Client: What is the target, and where does the binder sit?

Consultant: It is a phosphopantetheine-binding protein from Streptomyces. The binder, a nanobody, sits on a largely acidic surface formed by helices, a short strand and loops. All structures and binding effects here are computed, so they may be mistaken.

Client: These are the sequences, numbered sequentially rather than by an antibody scheme.

Target: MTDQQSSHNADGLYGRLIRLLGRRYHLETAQLTPDATFADLGLDSLAVEELLFIMPDVFGITTDEIPERGMTLGQLADWLRERGARS

Starting binder: QVQLVESGGGLVQPGGSLRLSCAASGSISGMEVVGWYRQAPGEQRESVASMDNDGDTKYADSVKGRFTISRDNAKNTVALQMNSLKPEDTAVYYCHALIRQRGFLRLYWGQGTQVTVSS

Folding the sequences together gives this model.
């Protein structure tokens, strides 16, 4: 029996992502849905770059690239997981 | 590929000024964000100044009013004018650029240039 809910739940990587965004950019939990994009949240290119600098400390991965602002938070979490799983 | 090369670091007395420059070369379609970070021995790397495509800037509180970031898109250069330097500004300064590549933004760093402020 597969525990898919734990794999795709807010407790894992996605949960850490939304807590980071909410704390750092003062966003309410209700705004931080899997379908929201950085643009929907009002996060500009400076915020996007800032996230790249803190990703190693928060997610334990090293990346020098990030999707443009059109990717949703759910897609971003999946993208981060894939890069960590494939390193 | 893109390379960033810093220049202008050196030794300066407190109260003095330095101008750092950073030249970007290679296949550059656009620099979405440009900026400067610094790292002092034993410290975490910290953002000093950054600028987006619209010219909006952010400065660390410790450098506001003393440091000014500028850019020249025609030459793909970034500069940091540092005035009223203090010993606490001593660090390796790194130029960085977030460059648009299809579908992604990719971060590039220079090798760093040493700035030393001492009497």
């Amino acid at each position: 029996m597969t525990d898919q809910q734990s794999s795709h739940n807010a407790d894992g990587l996605y949960g850490r992502l939304i807590r980071l965004l909410g704390r750092r950019y003062h966003l309410e939990t209700a705004q931080l849905t899997p379908d929201a994009t950085f643009a929907d949240l009002g996060l500009d290119s400076l915020a996007v770059e800032e996230l790249l600098f803190i990703m190693p400390d928060v997610f334990g991965i090293t990346t020098d690239e990030i999707p443009e602002r059109g990717m949703t938070l759910g897609q971003l979490a999946d993208w981060l997981r894939e890069r960590g799983a494939r390193s | 590929q893109v390379q960033l090369v810093e220049s202008g670091g050196g030794l300066v007395q407190p109260g003095g000024s330095l101008r750092l420059s950073c030249a970007a070369s290679g296949s550059i379609s656009g620099m979405e964000v440009v900026g400067w970070y610094r790292q002092a021995p034993g410290e975490q790397r910290e953002s000093v100044a950054s600028m987006d495509n619209d010219g909006d800037t952010k400065y660390a509180d410790s450098v506001k009013g003393r440091f000014t970031i500028s850019r020249d898109n025609a030459k793909n250069t970034v500069a940091l004018q540092m005035n009223s330097l203090k010993p606490e500004d001593t660090a390796v300064y790194y130029c960085h650029a977030l460059i648009r590549q299809r579908g992604f933004l990719r971060l590039y760093w220079g090798q760093g240039t040493q700035v030393t402020v001492s009497s």

Tell me if Q101R compromises binding. Q101, in CDR3, only grazes target E68.

Consultant: No, predicted binding is intact, though no better, so the parent sequence stays. The arginine finds no lasting partner, which probably explains the indifference.

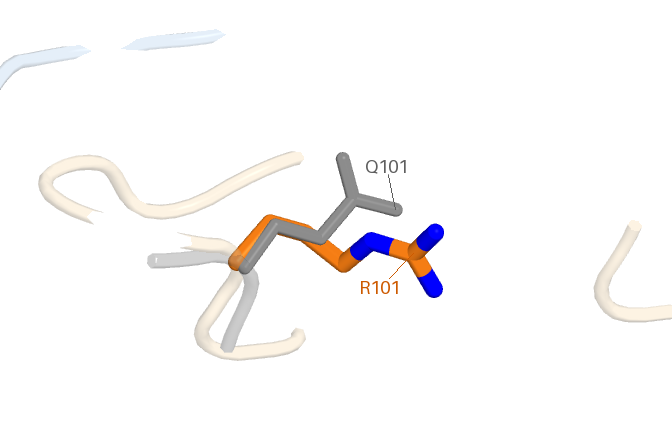
Q101R has no target residue near enough to draw; close-ups show old side chains gray, new ones orange and target residues blue. The close-ups each come from a single predicted structure, whose polar contacts are dashed; the text follows the consensus of the predictions, so the two can differ.

Client: I'm deciding whether to order L98N. L98, in CDR3, rests against target E49. Does the variant bind better or worse?

Consultant: Far worse in the prediction, with no reliable pose. A shorter, polar side chain probably cannot replace leucine's packing.

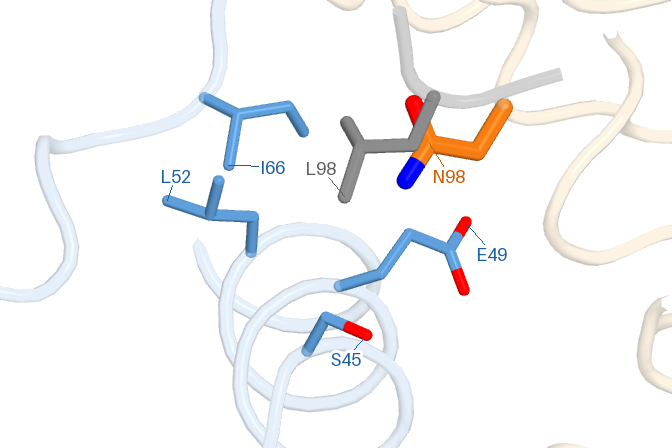
L98N with target S45, E49, L52 and I66.

Client: I'm curious whether V33I with K58R holds the target more firmly. V33, in CDR1, contacts target S45, L46 and E49; K58, in CDR2, brushes L46.

Consultant: No, much less firmly, the model suggests, and no convincing pose emerges. Isoleucine may crowd a snug spot, but this pair cannot assign blame.

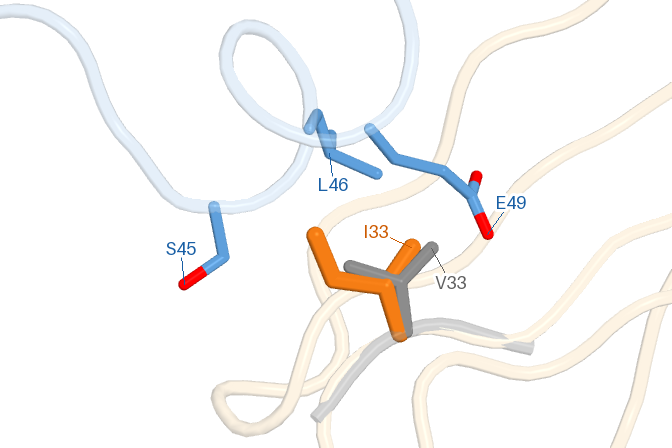
V33I overlaid with target S45, L46 and E49.

Client: Tell me if K58R with R100S compromises binding. R100, in CDR3, forms a salt bridge with target E68.

Consultant: No, expected binding is about level, and neither mutation is kept. R58 packs against target L46 and pairs with target E50, while S100 hydrogen-bonds to E68. One salt bridge may offset the loss of the other. R58 being tolerated here also casts suspicion on V33I.

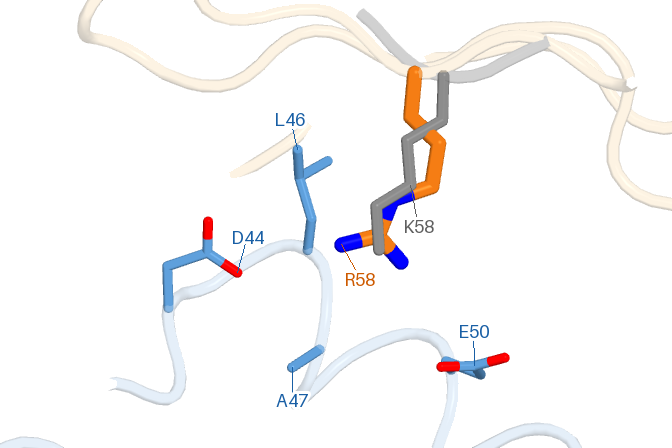
K58R with target D44, L46, A47 and E50.

Client: Would D52S bind better or worse? D52, in CDR2, touches target L46 and lies near target D44.

Consultant: Better; predicted binding improves, and this becomes the parent sequence. Serine keeps the L46 contact and likely relieves repulsion between the aspartates, although binder E32 loses a hydrogen bond to target S45.

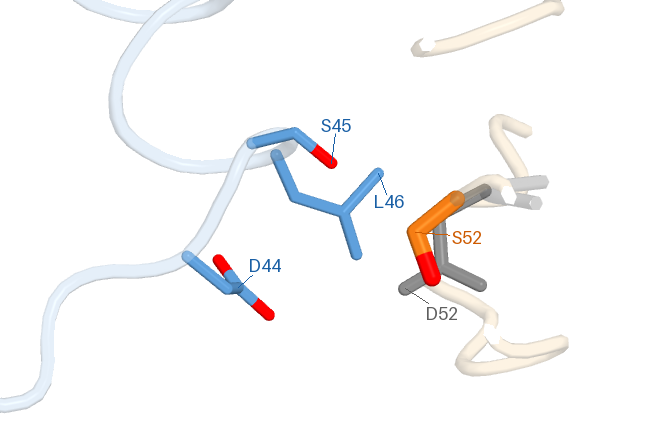
D52S with target D44, S45 and L46.

Client: Does R100Y, replacing the arginine paired with target E68, give a firmer hold?

Consultant: No, the computed hold is weaker. Tyrosine hydrogen-bonds to E68 and lies against it, but apparently that does not repay the lost charge pairing. The earlier serine came with K58R, which may have masked a similar cost.

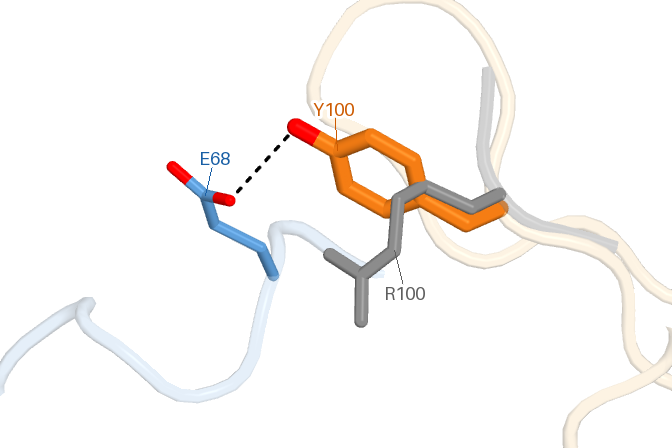
R100Y with target E68.

Client: Tell me if S52N compromises binding. The serine sits against target L46.

Consultant: Yes, modelled binding is compromised. Asparagine still reaches L46, but binder H96 loses its packing with target F53, and binder L107 with target D64. The larger side chain may nudge the binder out of place.

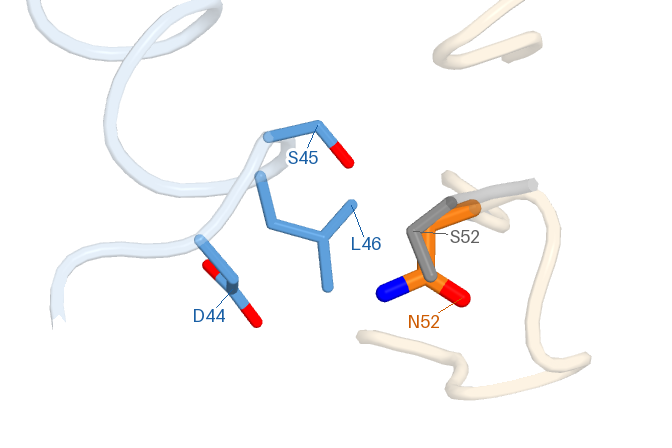
S52N with target D44, S45 and L46.

Client: Should I order E32D? E32, in CDR1, contacts target S45, including through a backbone hydrogen bond.

Consultant: The prediction is worse; binding drops. Aspartate hydrogen-bonds to S45 but no longer packs against it, perhaps because it is shorter.

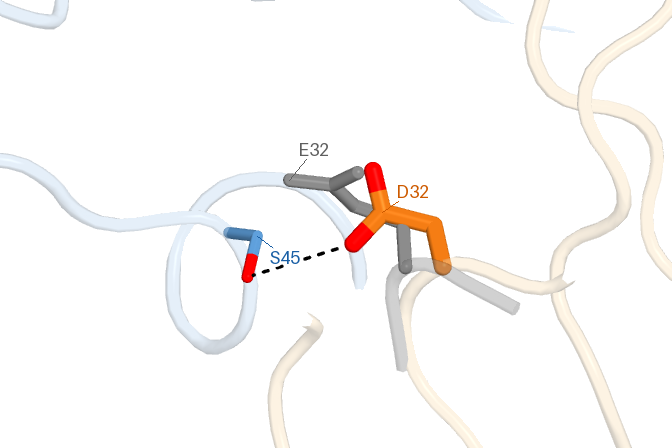
E32D with target S45.

Client: I wonder whether F104L binds more firmly. F104, in CDR3, lies against target P67 and W79.

Consultant: No, predicted binding is far weaker, without a dependable pose. Proline and tryptophan both make good partners for a flat aromatic ring, which leucine probably cannot imitate.

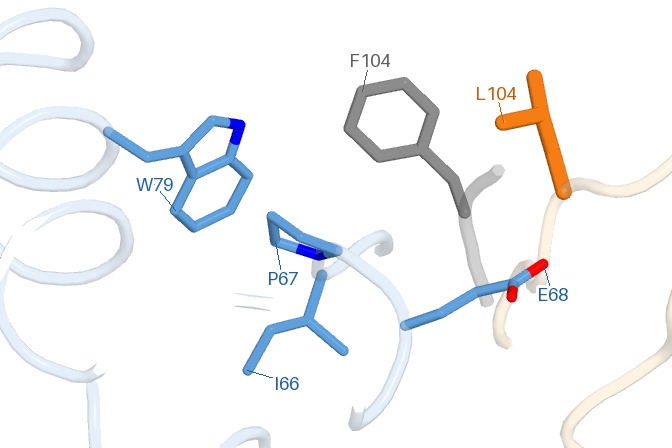
F104L overlaid with target I66, P67, E68 and W79.

Client: Does R106Y compromise binding? R106, in CDR3, contacts target D64 and E65, making a salt bridge with D64.

Consultant: Yes, severely in the model, which settles on no clear pose. A long, rigid ring may fit poorly beside these acidic residues.

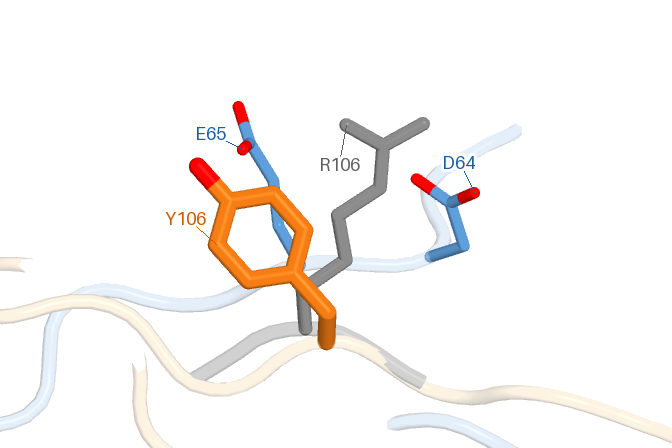
R106Y with target D64 and E65.

Client: Is V33Y better or worse? The valine nestles against target S45, L46 and E49.

Consultant: Far worse; computed binding drops and the pose is uncertain. Together with the V33I variant, this suggests little spare room against that helix.

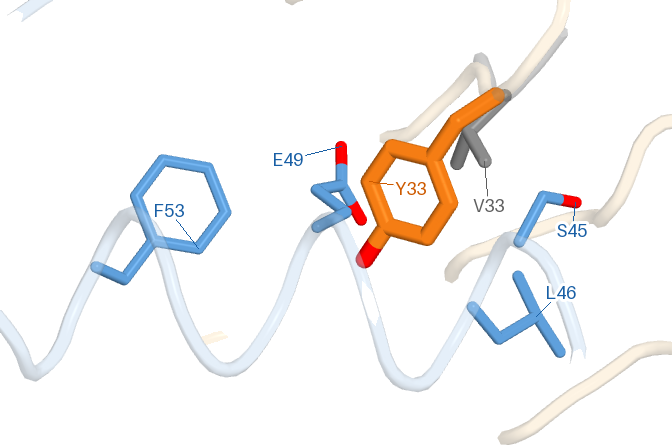
V33Y overlaid with target S45, L46, E49 and F53.

Client: Does S52G, removing the side chain that meets target L46, tighten the hold?

Consultant: No, it is predicted to hold about as firmly, so serine stays. Glycine only skims target S45 and L46, while binder N53 gains a backbone hydrogen bond to S45 and binder D54 comes near target D44. Being small and uncharged seems to matter more here than having a hydroxyl.

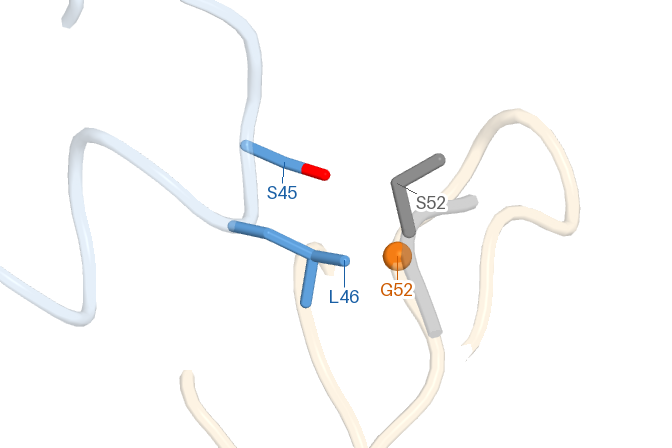
S52G with target S45 and L46.

Client: Tell me if L98Y compromises binding. This is again the leucine resting on target E49.

Consultant: Yes, expected binding falls sharply, and no trustworthy pose remains. With asparagine also disfavored, the position seems to need a nonpolar side chain of about leucine's size.

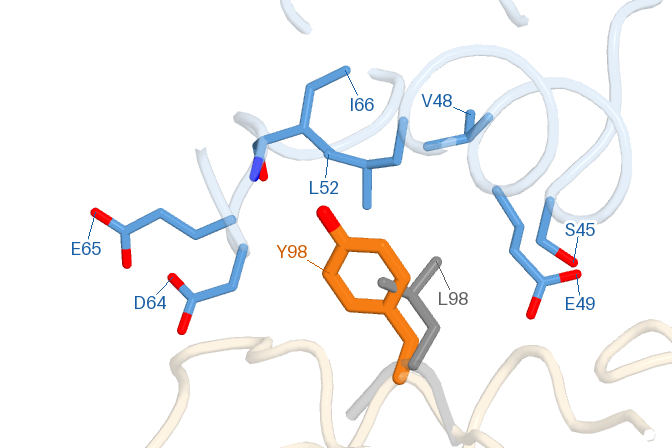
L98Y overlaid with target S45, V48, E49, L52, D64, E65 and I66.

Client: I'm considering Q101R with G103R. Q101 has no steady partner, and G103, in CDR3, hydrogen-bonds backbone to backbone with target E68. Better or worse?

Consultant: Better; modelled binding improves, and both mutations enter the parent sequence. R103 keeps the backbone bond and R101 remains unengaged. Binder S50 gains a hydrogen bond to target E49, while binder R106 loosens from target D64 and E65. Extra positive charge may suit this acidic surface. Q101R alone was neutral earlier, which points toward G103R.

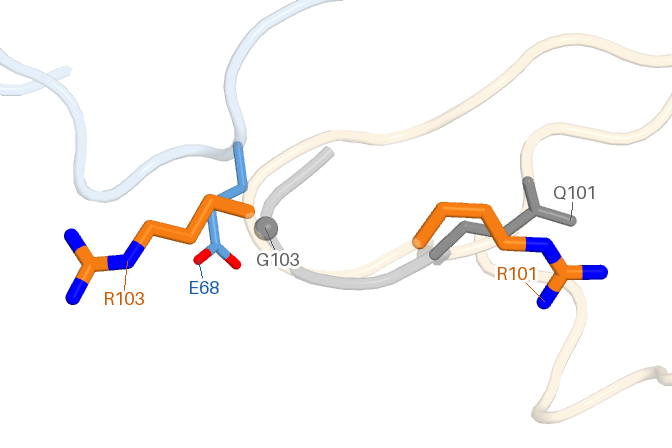
G103R and Q101R with target E68.

Client: Does R106H bind more firmly? The arginine now only just reaches target D64 and E65.

Consultant: Yes, more firmly by prediction, making this the parent sequence. Histidine packs against E65 and hydrogen-bonds to it, although binder R100 loses its salt bridge to target E68. This compact ring may fit where tyrosine does not, though tyrosine was tried in an earlier parent.

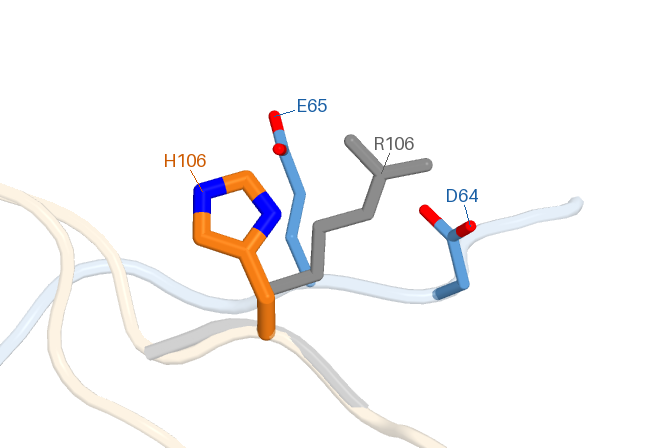
R106H with target D64 and E65.

Client: Tell me if L107E compromises binding. L107, in CDR3, contacts target L52, F53 and D64, with a backbone hydrogen bond to D64.

Consultant: Yes, predicted binding is badly compromised. The pose shifts, glutamate retains only F53, and binder Y37 loses its own contact with F53. A negative charge is probably unwelcome on a hydrophobic patch bordered by acids.

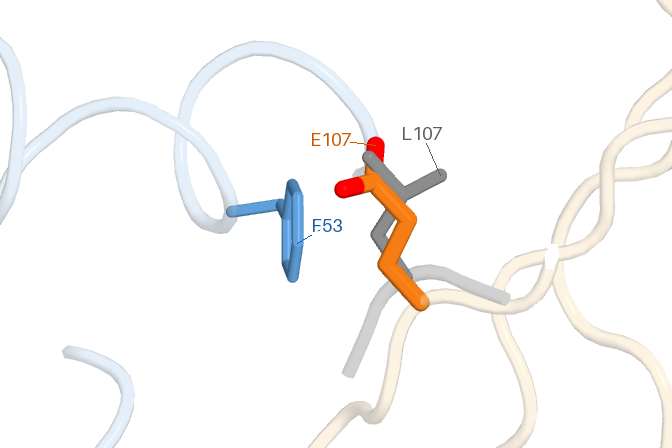
L107E overlaid with target F53.

Client: Would reverting with R103G be better or worse? R103 now makes a salt bridge with target E68 as well as the backbone bond.

Consultant: Worse; computed binding drops. The backbone bond survives, but the salt bridge goes, as does binder L105's packing against E68. Since R101 is still present, this supports a contribution from the R103 side chain itself.

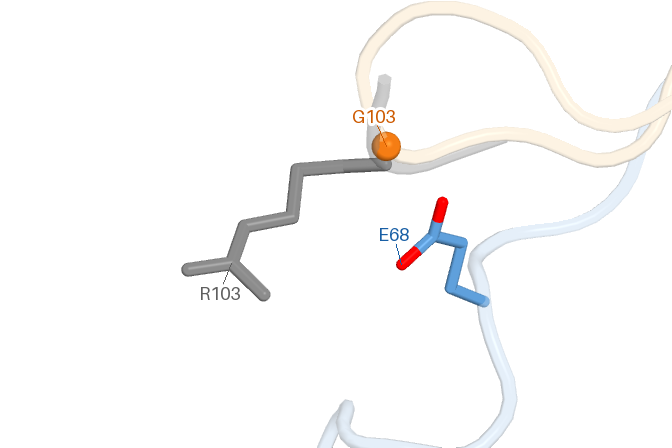
R103G with target E68.

Client: Which design comes out best overall?

Consultant: The one carrying D52S, Q101R, G103R and R106H. It is predicted to bind far better than the starting binder, with moderate confidence in the interface.

Final binder: QVQLVESGGGLVQPGGSLRLSCAASGSISGMEVVGWYRQAPGEQRESVASMSNDGDTKYADSVKGRFTISRDNAKNTVALQMNSLKPEDTAVYYCHALIRRRRFLHLYWGQGTQVTVSS

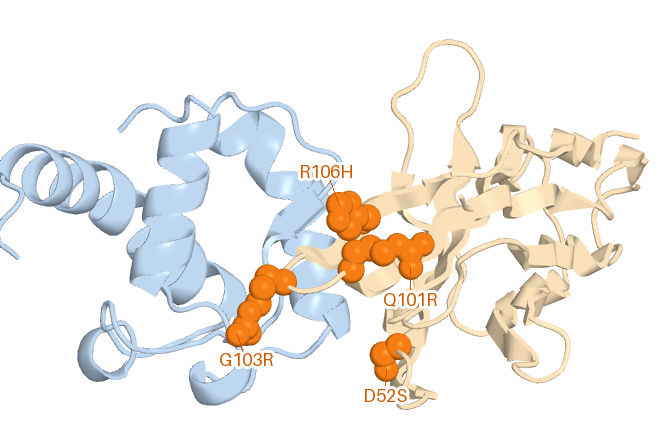
The final complex, with the target pale blue, the binder pale orange and side chains that differ from the start as orange spheres.

Client: So what does this target want from a binder?

Consultant: The predictions favor a CDR3 whose backbone, at positions 103, 105 and 107, pairs with target E68, I66 and D64. Fitted nonpolar side chains support it: aromatic F104 against target P67 and W79, L107 against target L52 and F53, L98 against target E49 and L52, and small V33 against the helix at target S45, L46 and E49. Binder Y37, H96 and W109 also cover F53, though they were never varied.

Near the target's acids, the predictions favor arginine at binder position 103 for E68, histidine at 106 for E65, and a small neutral residue at 52 near D44. They argue against negative charge at binder positions 52 and 107, extra bulk at 33, asparagine at 52 or 98, tyrosine at 98, 100 or 106, and shortening E32 or F104.